# An antibody Fv on the YhbY RNA-binding protein: side chains at the interface

The binder covers a face of its target where helix, strand and tail meet. The target is YhbY, a ribosome assembly RNA-binding protein from a Clostridiales bacterium, and the binder is an antibody Fv. No structure or binding outcome here was measured; all are computed by models. Residues are numbered sequentially along each chain shown.

Target (YhbY): MLTAQNRAVLKGIATNLKDLVFVGKEGVTDNVITQVNDNLFAHELIKIKVQRSVNDEIKQIANTLAEKCDAEVVSIIGSKILLYKYTSKPKFNHLI

Starting design (heavy and light variable domains): VH: EVQLQQPGPVLVKPGASVRMSCKASGYTSTNLFLNWVKQSHGKSLEWIGIIYSGYDQTKYNQKFKGKATLTVDTSSSTAYMELNSLTSEDSAVYYCTRKLVNLDVDSLMAYWGQGTSVTVSS VL: DVVLTQTPLSLPVNIGDQASISCKSTKSLENEFGENLLDWYLQKPGQSPQLLIYLARNRNSGVPDRFSGSGSGTDFTLKISRVEAEDLGVYYCFQGLNGGTFGSGTKLEIK

In silico complex, binder last:
């Protein structure tokens, strides 16, 4: 469970990170879920860009991804979702 | 306790290149987020850039694009900065700095190396 | 590019005084997630810089509570409620929103 301070730190780090996963008009597909899981394992913190055509559903998309990937939503703003999951990757320098 | 190890002073000639290291002590990490900072004698700090190992991202201060090159060897937990075409204006102390994440919430530049002094002289 | 203007450049004080240092940015330092990417550092004579305040208001671990950061957007302030001898040195603000920029520094010194 992320504290408010942890969320603030993660939001700061996210400023300069690339968008690693894109959600297009087909929404949350199995391929998107796989990409999210793989990137959370590799990085812990990821930025997800939602295409404008489905942006009205961004809260639903974020909640679905968090549930399916056992992750926490750090922030939803504009067309971006910031997700966090502690990684079990060996020798990883954890963000929080 | 994580520490950043930087080499001692170097003396180099104008026009040469220098490559300096910054090693996280004690273990190998699969990711290193390292900033580099310049401080000329008696002057303020200048941010050079940051490398986000594992994200395949590097960001530079515009003033240092083409001058500095940042790389990381994750197998040895060592970051490198290369400065090319050295002039006397490149004489400075160069720091590496990182965010360390543990039980405490930390910032982007919570840990600093002791600095490498570079002197460019003819 | 973002320019950070610190005032004053030199701040002579007596031990026990309050001190206040301003950092003004040419652009808002609030990122897309609502965080202000403005940090404060102290460099004591002969030492590497040390982080005092991150994200405008948060004290780093081990920093005494006499240090406080405030502000948002373009205007930020570092305050020291009661200056002690170990607080002397040069204070820098730093923005991390677009790459990075340090302010020119404020030297806190004894009158």
């Amino acid at each position: 469970m992320l504290t408010a301070q942890n969320r603030a730190v993660l939001k700061g780090i996210a400023t300069n990170l690339k968008d690693l996963v894109f959600v297009g008009k087909e929404g949350v597909t199995d391929n998107v879920i796989t990409q999210v899981n793989d990137n959370l394992f590799a990085h812990e913190l990821i930025k997800i860009k939602v295409q404008r055509s489905v942006n009205d559903e961004i809260k639903q998309i974020a909640n679905t991804l968090a549930e399916k990937c056992d992750a926490e939503v750090v922030s939803i703003i504009g067309s971006k979702i910031l997700l966090y999951k502690y990684t079990s990757k060996p020798k990883f320098n954890h963000l929080i | 306790e994580v520490q950043l190890q930087q080499p001692g002073p170097v003396l180099v000639k104008p026009g040469a290149s220098v490559r300096m290291s910054c090693k996280a002590s004690g273990y190998t990490s699969t990711n290193l987020f390292l900033n580099w900072v310049k401080q000329s004698h008696g002057k303020s700090l200048e941010w050079i850039g940051i490398i986000y190992s594992g994200y395949d991202q590097t960001k530079y201060n515009q003033k240092f694009k083409g001058k500095a090159t940042l790389t990381v060897d994750t197998s040895s937990s060592t970051a490198y900065m290369e400065l090319n075409s050295l002039t006397s204006e490149d004489s400075a102390v160069y720091y590496c700095t990182r965010k360390l994440v543990n039980l405490d919430v930390d910032s982007l530049m919570a840990y600093w190396g002791q600095g490498t002094s570079v002197t460019v002289s003819s | 590019d973002v320019v950070l203007t610190q005032t004053p450049l030199s701040l002579p004080v007596n031990i026990g005084d309050q001190a206040s240092i301003s950092c003004k940015s040419t652009k808002s330092l609030e990122n897309e997630f609502g965080e202000n990417l403005l940090d404060w550092y102290l460099q004591k004579p002969g030492q590497s810089p040390q982080l005092l305040i991150y994200l405008a208001r948060n004290r780093n671990s081990g920093v005494p509570d006499r240090f406080s950061g405030s502000g948002s957007g373009t205007d930020f302030t570092l305050k020291i409620s009661r200056v002690e001898a170990e607080d002397l040195g040069v204070y820098y603000c730093f923005q991390g929103l677009n790459g990075g920029t340090f302010g020119s520094g404020t030297k806190l010194e004894i009158k």

The covered surface has three parts. Target helix residues such as Q5, A8, K11 and T15 line one side. Strand residues K47, S75, I77 and L82 form a largely greasy floor with a lysine at its edge. The C-terminal stretch from K89 to I96 starts basic and turns hydrophobic.

In the modelled starting complex, heavy CDR-H1 lies along that C-terminal stretch, while heavy Y55 and Q57 in CDR-H2 bond to the target backbone around H43 and K18. Light F33 in CDR-L1 fills the greasy floor, flanked by light E32, which forms a salt bridge with target K47.

## 1. Light N31D

The first design carries one mutation, N to D at position 31 of the light chain. It is expected to be a much weaker binder than the starting design, which remains the working design.

This CDR-L1 residue sits over the target helix. As N31, its side chain hydrogen-bonds to T15 and to the backbone of K11. With D31 the model gives no reliable placement, so the new contacts cannot be read. The two side chains are similar in size, so the likely problem is the negative charge that replaces a neutral amide.

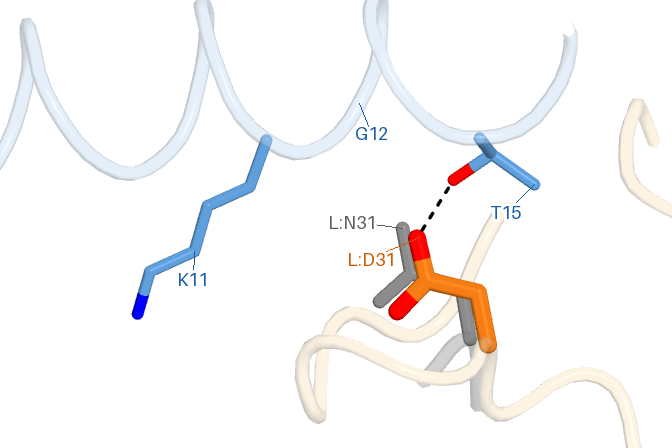
Close-up of light N31D with target residues K11, G12 and T15: old side chain gray, new one orange, target blue. These views use one predicted model apiece and draw its polar contacts as dashes; only those that persist from model to model count as bonds in the text.

## 2. Heavy T30D and V101Y with light E35V

This design combines T to D at heavy position 30, V to Y at heavy position 101 and E to V at light position 35. Computed binding goes up by a large margin, and all three mutations enter the working design.

In CDR-H1, T30 rests against target K89 and K91; D30 instead forms a salt bridge with K89, and its backbone bonds to N93. In CDR-H3, V101 touches only I96, whereas Y101 reaches N6, V9 and I96 and hydrogen-bonds to N6. Light V35 keeps the contacts of E35 with A8 and K11. Heavy R98 loses its hydrogen bond to N93. A larger aromatic side chain at 101 and an acid facing a lysine both plausibly help, but the mutations arrive together and their shares are unknown.

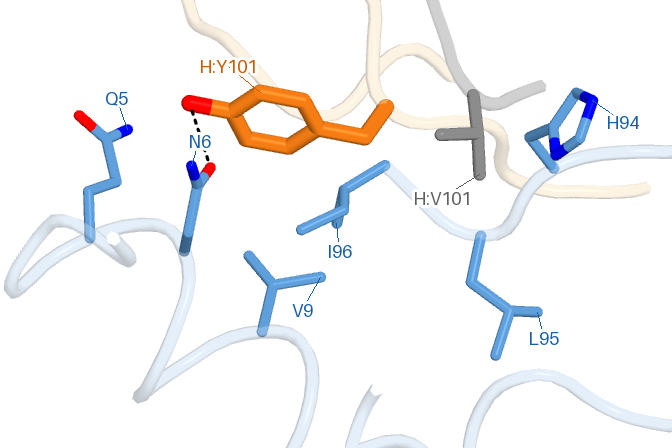
Close-up of heavy V101Y with target residues Q5, N6, V9, H94, L95 and I96.

## 3. Heavy S29Y, Y55F and S107W with light F33Y

Four mutations are made: S to Y at 29, Y to F at 55 and S to W at 107 in the heavy chain, and F to Y at 33 in the light chain. The design underperforms in silico, and badly, so none is carried forward.

Heavy Y55 hydrogen-bonds through its side chain to the backbone of target H43 and L45; F55 has no hydroxyl, and those bonds vanish along with the contact to L20. Light Y33 stays in the floor beside K11, A14, S75, I77 and L82 but loses K47. Heavy Y29 gains contact with N93, while W107 finds no lasting partner. The missing hydroxyl at 55 is a reasonable suspect, though the added one at light 33 could matter as well.

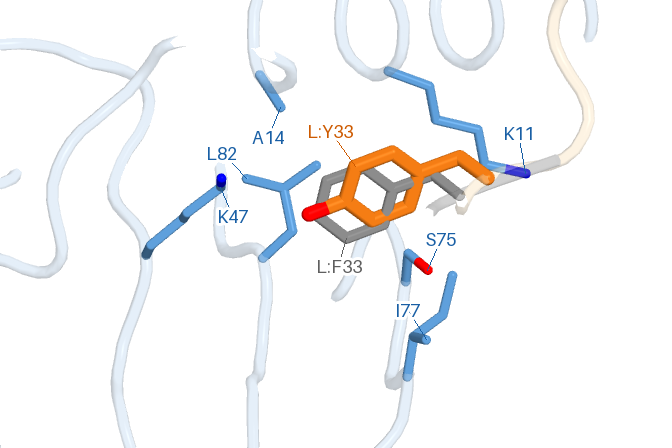
Close-up of light F33Y with target residues K11, A14, K47, S75, I77 and L82.

## 4. Heavy Y52R with light L55Q, G96F and L97R

Here heavy position 52 goes from Y to R, and the light chain takes L to Q at 55, G to F at 96 and L to R at 97. The result is a far poorer predicted binder, and the working design is kept.

Before the change, heavy Y52 in CDR-H2 lies against target N16 and L17, and light L55 in CDR-L2 covers A8 and V9. Light G96 in CDR-L3 offers its backbone to N16, with L97 only grazing T15 and N16. The new complex has no trustworthy placement. Swapping L55 for a polar side chain over A8 and V9 probably suits that patch poorly, but the four changes cannot be separated.

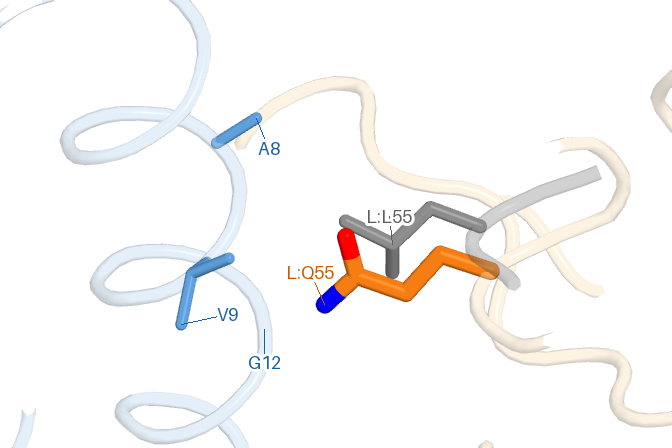
Close-up of light L55Q with target residues A8, V9 and G12.

## 5. Heavy L108P

A single mutation, L to P at heavy position 108, is tested near the end of CDR-H3. It is predicted to be strongly deleterious and is dropped.

L108 itself has only a marginal contact with target V9, and P108 has no steady one. The differences lie elsewhere: heavy Y101 exchanges I96 for I13, L103 lets go of I96, and the backbone bond from D30 to N93 disappears, while N31 gains contact with N93. Proline restricts the backbone, so the likely harm is to the loop's shape rather than to a direct contact.

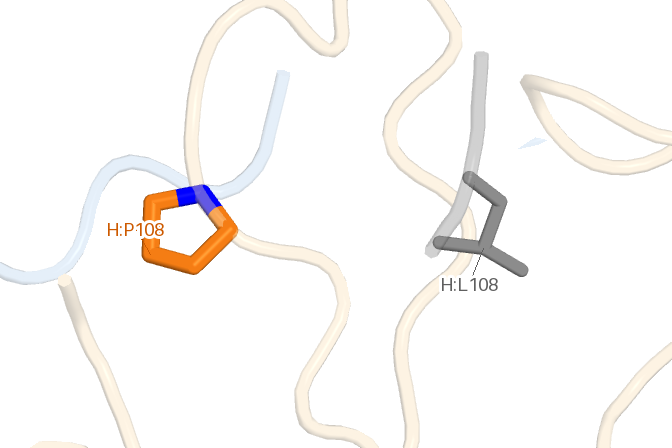
Close-up of heavy L108P, with the old binder laid onto the new pose; no target residue is close enough to be drawn.

## 6. Heavy T28I and D30E with light G99Y

This design changes T to I at 28 and D to E at 30 in the heavy chain, and G to Y at 99 in the light chain. Together they are predicted to be neutral, and the working design stays unchanged.

T28 hydrogen-bonds through its side chain to the backbone of target K91, and its own backbone bonds to N93. I28 keeps only a faint contact with N93. E30 retains the salt bridge with K89, adds contact with F92 and pairs backbone to backbone with N93. Light Y99 gains no steady contact. Perhaps the additions at 30 offset the losses at 28, since E preserves the acidic charge.

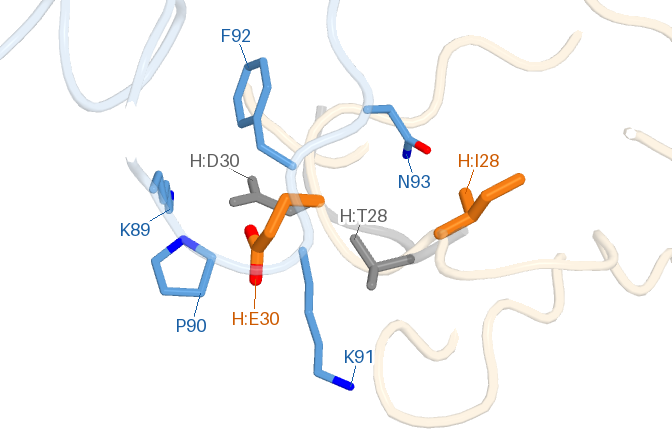
Close-up of heavy D30E and T28I with target residues K89, P90, K91, F92 and N93.

## 7. Heavy S29L

One mutation is made in CDR-H1, S to L at heavy position 29. The design outperforms the working design in silico by a clear margin and replaces it.

The contacts do not explain this. Both S29 and L29 merely brush target N93, and the modelled complex even loses the salt bridge between heavy D30 and K89 and the contact of heavy K59 with N16. A greasier side chain might steady the loop itself, but nothing in the interface shows it.

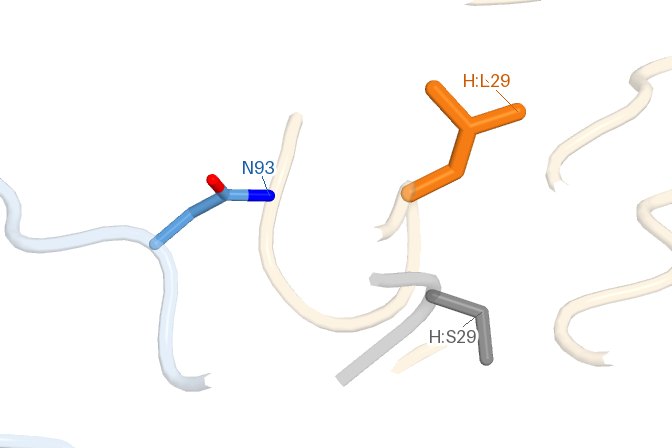
Close-up of heavy S29L with target residue N93.

## 8. Heavy G54N with light N31S, N58Y and G96S

Four mutations come together: G to N at heavy 54, and N to S at 31, N to Y at 58 and G to S at 96 in the light chain. The set is predicted to be beneficial, a clear gain, and all four are carried forward.

Heavy G54 in CDR-H2 has no steady contact, while N54 hydrogen-bonds to target H43 and to the backbone of A42. Light S31 keeps the bond to T15 but gives up the one to the backbone of K11. Light Y58 in CDR-L2 now covers Q5 and A8, and the backbone of S96 bonds to N16. The new polar and aromatic contacts probably contribute, but no single mutation can claim the gain.

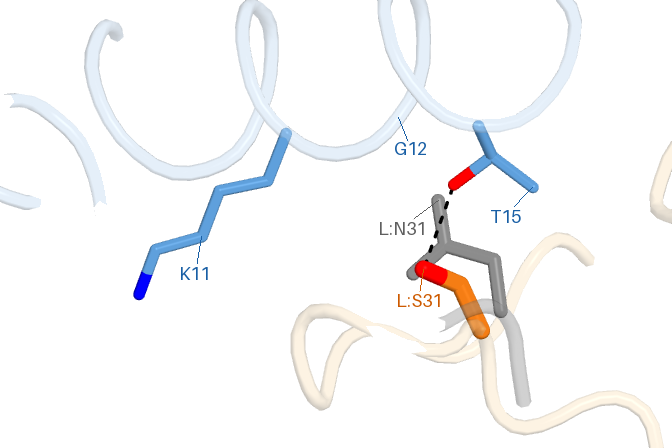
Close-up of light N31S with target residues K11, G12 and T15.

## 9. Heavy D30Q, F33E and L100T with light L97H

The heavy chain takes D to Q at 30, F to E at 33 and L to T at 100; the light chain takes L to H at 97. Computed binding goes down clearly, and the working design is retained.

The salt bridge from D30 to target K89, present again in the working design, is lost with Q30, which only skims K89 to K91. F33 lies against I13 and L95, but E33 holds nothing steadily. Positions 100 and 97 have slight contacts before and after. The whole pose shifts, and heavy N54 loses its bond to the backbone of A42. Placing a charge where F33 meets hydrophobic residues is a likely cost, though not an isolated one.

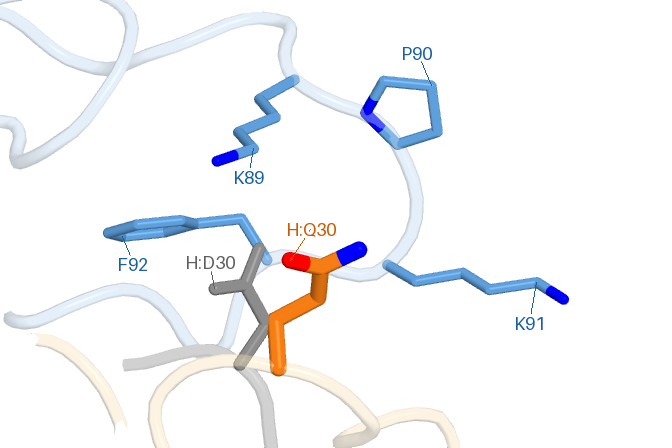
Close-up of heavy D30Q with target residues K89, P90, K91 and F92.

## 10. Heavy Q57L

Position 57 of the heavy chain, in CDR-H2, changes from Q to L. This design is expected to bind about as well as the working design, which is not replaced.

Q57 hydrogen-bonds through its side chain to the backbone of target N16 and K18 and lies against L17 and K18. L57 cannot make those bonds and keeps only a light touch on N16. Heavy L108 gains contact with V9, which may compensate in part; otherwise the contacts suggest a loss that the prediction does not show.

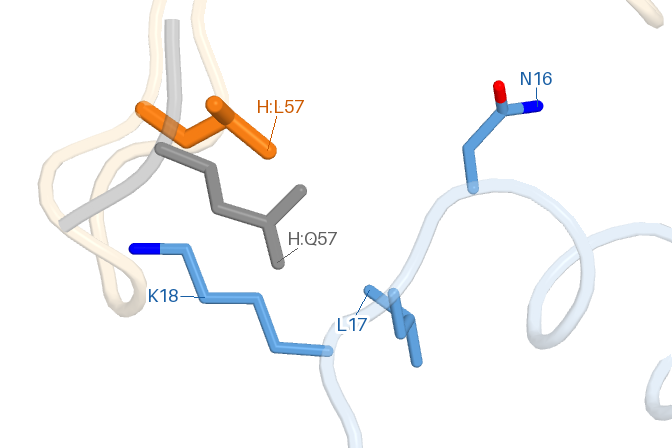
Close-up of heavy Q57L with target residues N16, L17 and K18.

## 11. Light V35I, Y54E, L55R and S96H

All four mutations are in the light chain: V to I at 35, Y to E at 54, L to R at 55 and S to H at 96. The combination is a far poorer predicted binder, and none is kept.

I35 holds the same target residues as V35, A8 and K11, and H96 keeps the backbone bond to N16. The visible losses are at the other two positions. Y54 hydrogen-bonds to Q5 and covers V9, but E54 hardly meets Q5. R55 gains a bond to Q5 yet gives up V9. Charged side chains probably suit the A8 and V9 patch less well than Y and L do, although the set is not resolved.

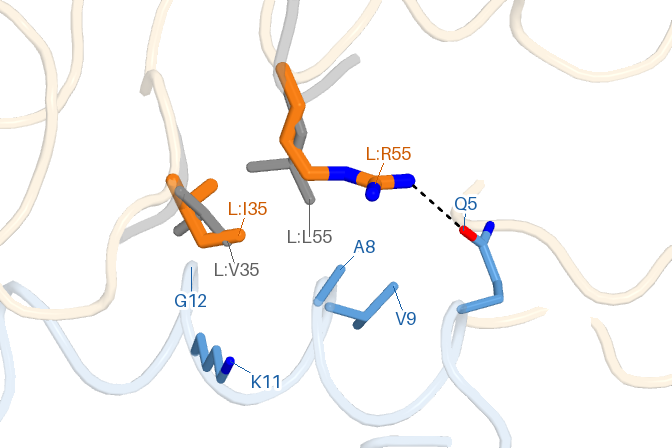
Close-up of light V35I and L55R with target residues Q5, A8, V9, K11 and G12.

## 12. Heavy T28R, D106E and S107G with light S31A

This design puts R for T at 28, E for D at 106 and G for S at 107 in the heavy chain, and A for S at 31 in the light chain. It is expected to be a much weaker binder, and the working design stands.

R28 still reaches the C-terminal stretch, bonding to the backbone of target P90 and touching K91. The backbone bond from heavy D106 to Q5 is lost with E106, and G107 has no steady contact. Light A31 stays against T15 but cannot hydrogen-bond to it through its side chain. A positive charge at 28 beside K91 may also be unfavorable; the design does not show which change matters most.

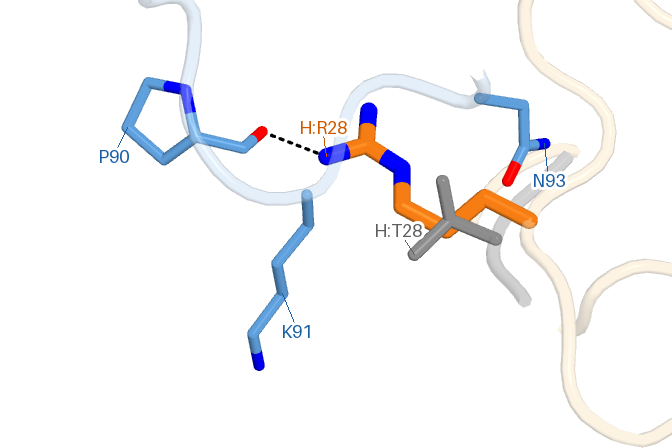
Close-up of heavy T28R with target residues P90, K91 and N93.

## 13. Heavy V105E

Heavy position 105, in CDR-H3, changes from V to E. The mutation is predicted to be neutral and is not carried forward.

Neither V105 nor E105 has a steady target contact. That fits the result: a charge placed away from the interface has little there to help or disturb.

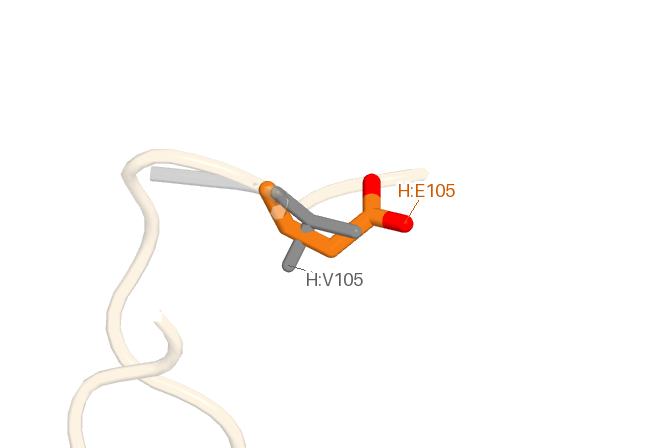
Close-up of heavy V105E; no target residue is close enough to be drawn.

## 14. Heavy N31R

In CDR-H1, N becomes R at heavy position 31. The design is a clearly poorer predicted binder, so N31 remains.

N31 lies against target F92 and hydrogen-bonds through its side chain to the backbone of N93. R31 loses both and only grazes N93, while heavy Y55 loses its backbone bond to K18. A longer, positively charged side chain probably fits badly on a stretch that already carries K89 and K91.

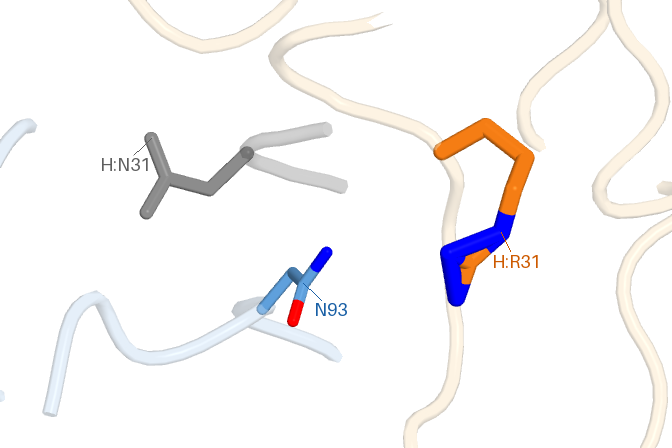
Close-up of heavy N31R with target residue N93, with the old binder laid onto the new pose.

## 15. Light L97I

Light position 97, in CDR-L3, changes from L to I. Computed binding holds level, and the working design keeps L97.

Both side chains touch target T15 and N16 only at the margin. Heavy D30 gains a backbone-to-backbone bond with N93, with no visible benefit. I and L are alike in size and greasiness, which fits the flat outcome.

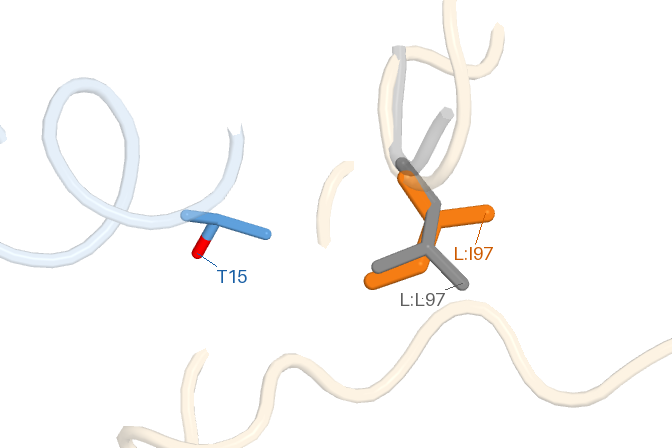
Close-up of light L97I with target residue T15.

## 16. Heavy T28H

The mutation is T to H at heavy position 28. It neither outperforms nor underperforms the working design in silico, and T28 stays.

H28 keeps the backbone bond to target N93 but loses the side-chain bond to the backbone of K91 and the contact with K91 itself. The surviving backbone bond may be the more important part of this residue's role.

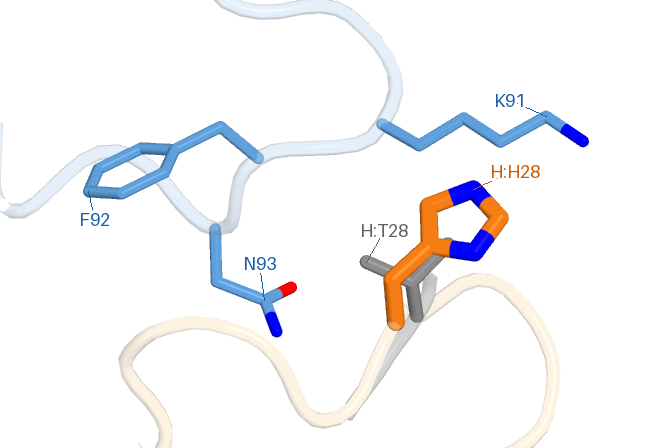
Close-up of heavy T28H with target residues K91, F92 and N93.

The best design overall is therefore the one reached with heavy G54N and light N31S, N58Y and G96S, built on the earlier heavy T30D, V101Y and S29L and light E35V. It is predicted to bind far better than the starting design.

Best design (heavy and light variable domains): VH: EVQLQQPGPVLVKPGASVRMSCKASGYTLDNLFLNWVKQSHGKSLEWIGIIYSNYDQTKYNQKFKGKATLTVDTSSSTAYMELNSLTSEDSAVYYCTRKLYNLDVDSLMAYWGQGTSVTVSS VL: DVVLTQTPLSLPVNIGDQASISCKSTKSLESEFGVNLLDWYLQKPGQSPQLLIYLARYRNSGVPDRFSGSGSGTDFTLKISRVEAEDLGVYYCFQSLNGGTFGSGTKLEIK

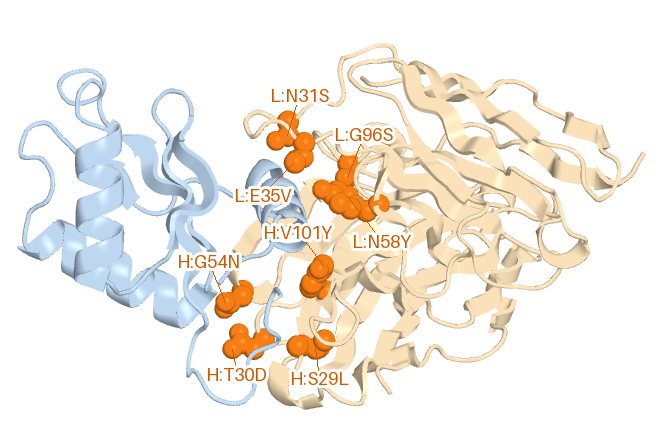
The whole final complex, target pale blue and binder pale orange, with side chains that differ from the start shown as orange spheres.

## What this target wants from a binder

The predictions favor a heavy CDR-H1 that follows the target's C-terminal stretch without adding positive charge. N at 31 is the clearest case, since R alone is worse there. An acid at 30 suits K89, though its salt bridge comes and goes between models, and the evidence for it comes from combined mutations. Position 28 tolerates H, and I in company, while R appears only in a failing set. L at 29 helps for reasons the contacts leave open.

In CDR-H2, Y55 and N54 are favored as polar partners for the backbone around H43, again with the doubt that attaches to grouped changes. Q57 looks useful but is replaceable by L. In CDR-H3, an aromatic Y at 101 appears to suit N6, V9 and I96. Proline at 108 is to be avoided, while 105 is free to vary.

The light chain favors a small, neutral, hydrogen-bonding residue at 31 over target T15; D alone is strongly disfavored. F33 belongs in the greasy floor, and a hydrophobic V suits 35. L55 is best left alone, since both Q and R occur in failing sets. At 96, S is favored over the bulkier F and H, with the same caution, and at 97 I is as good as L.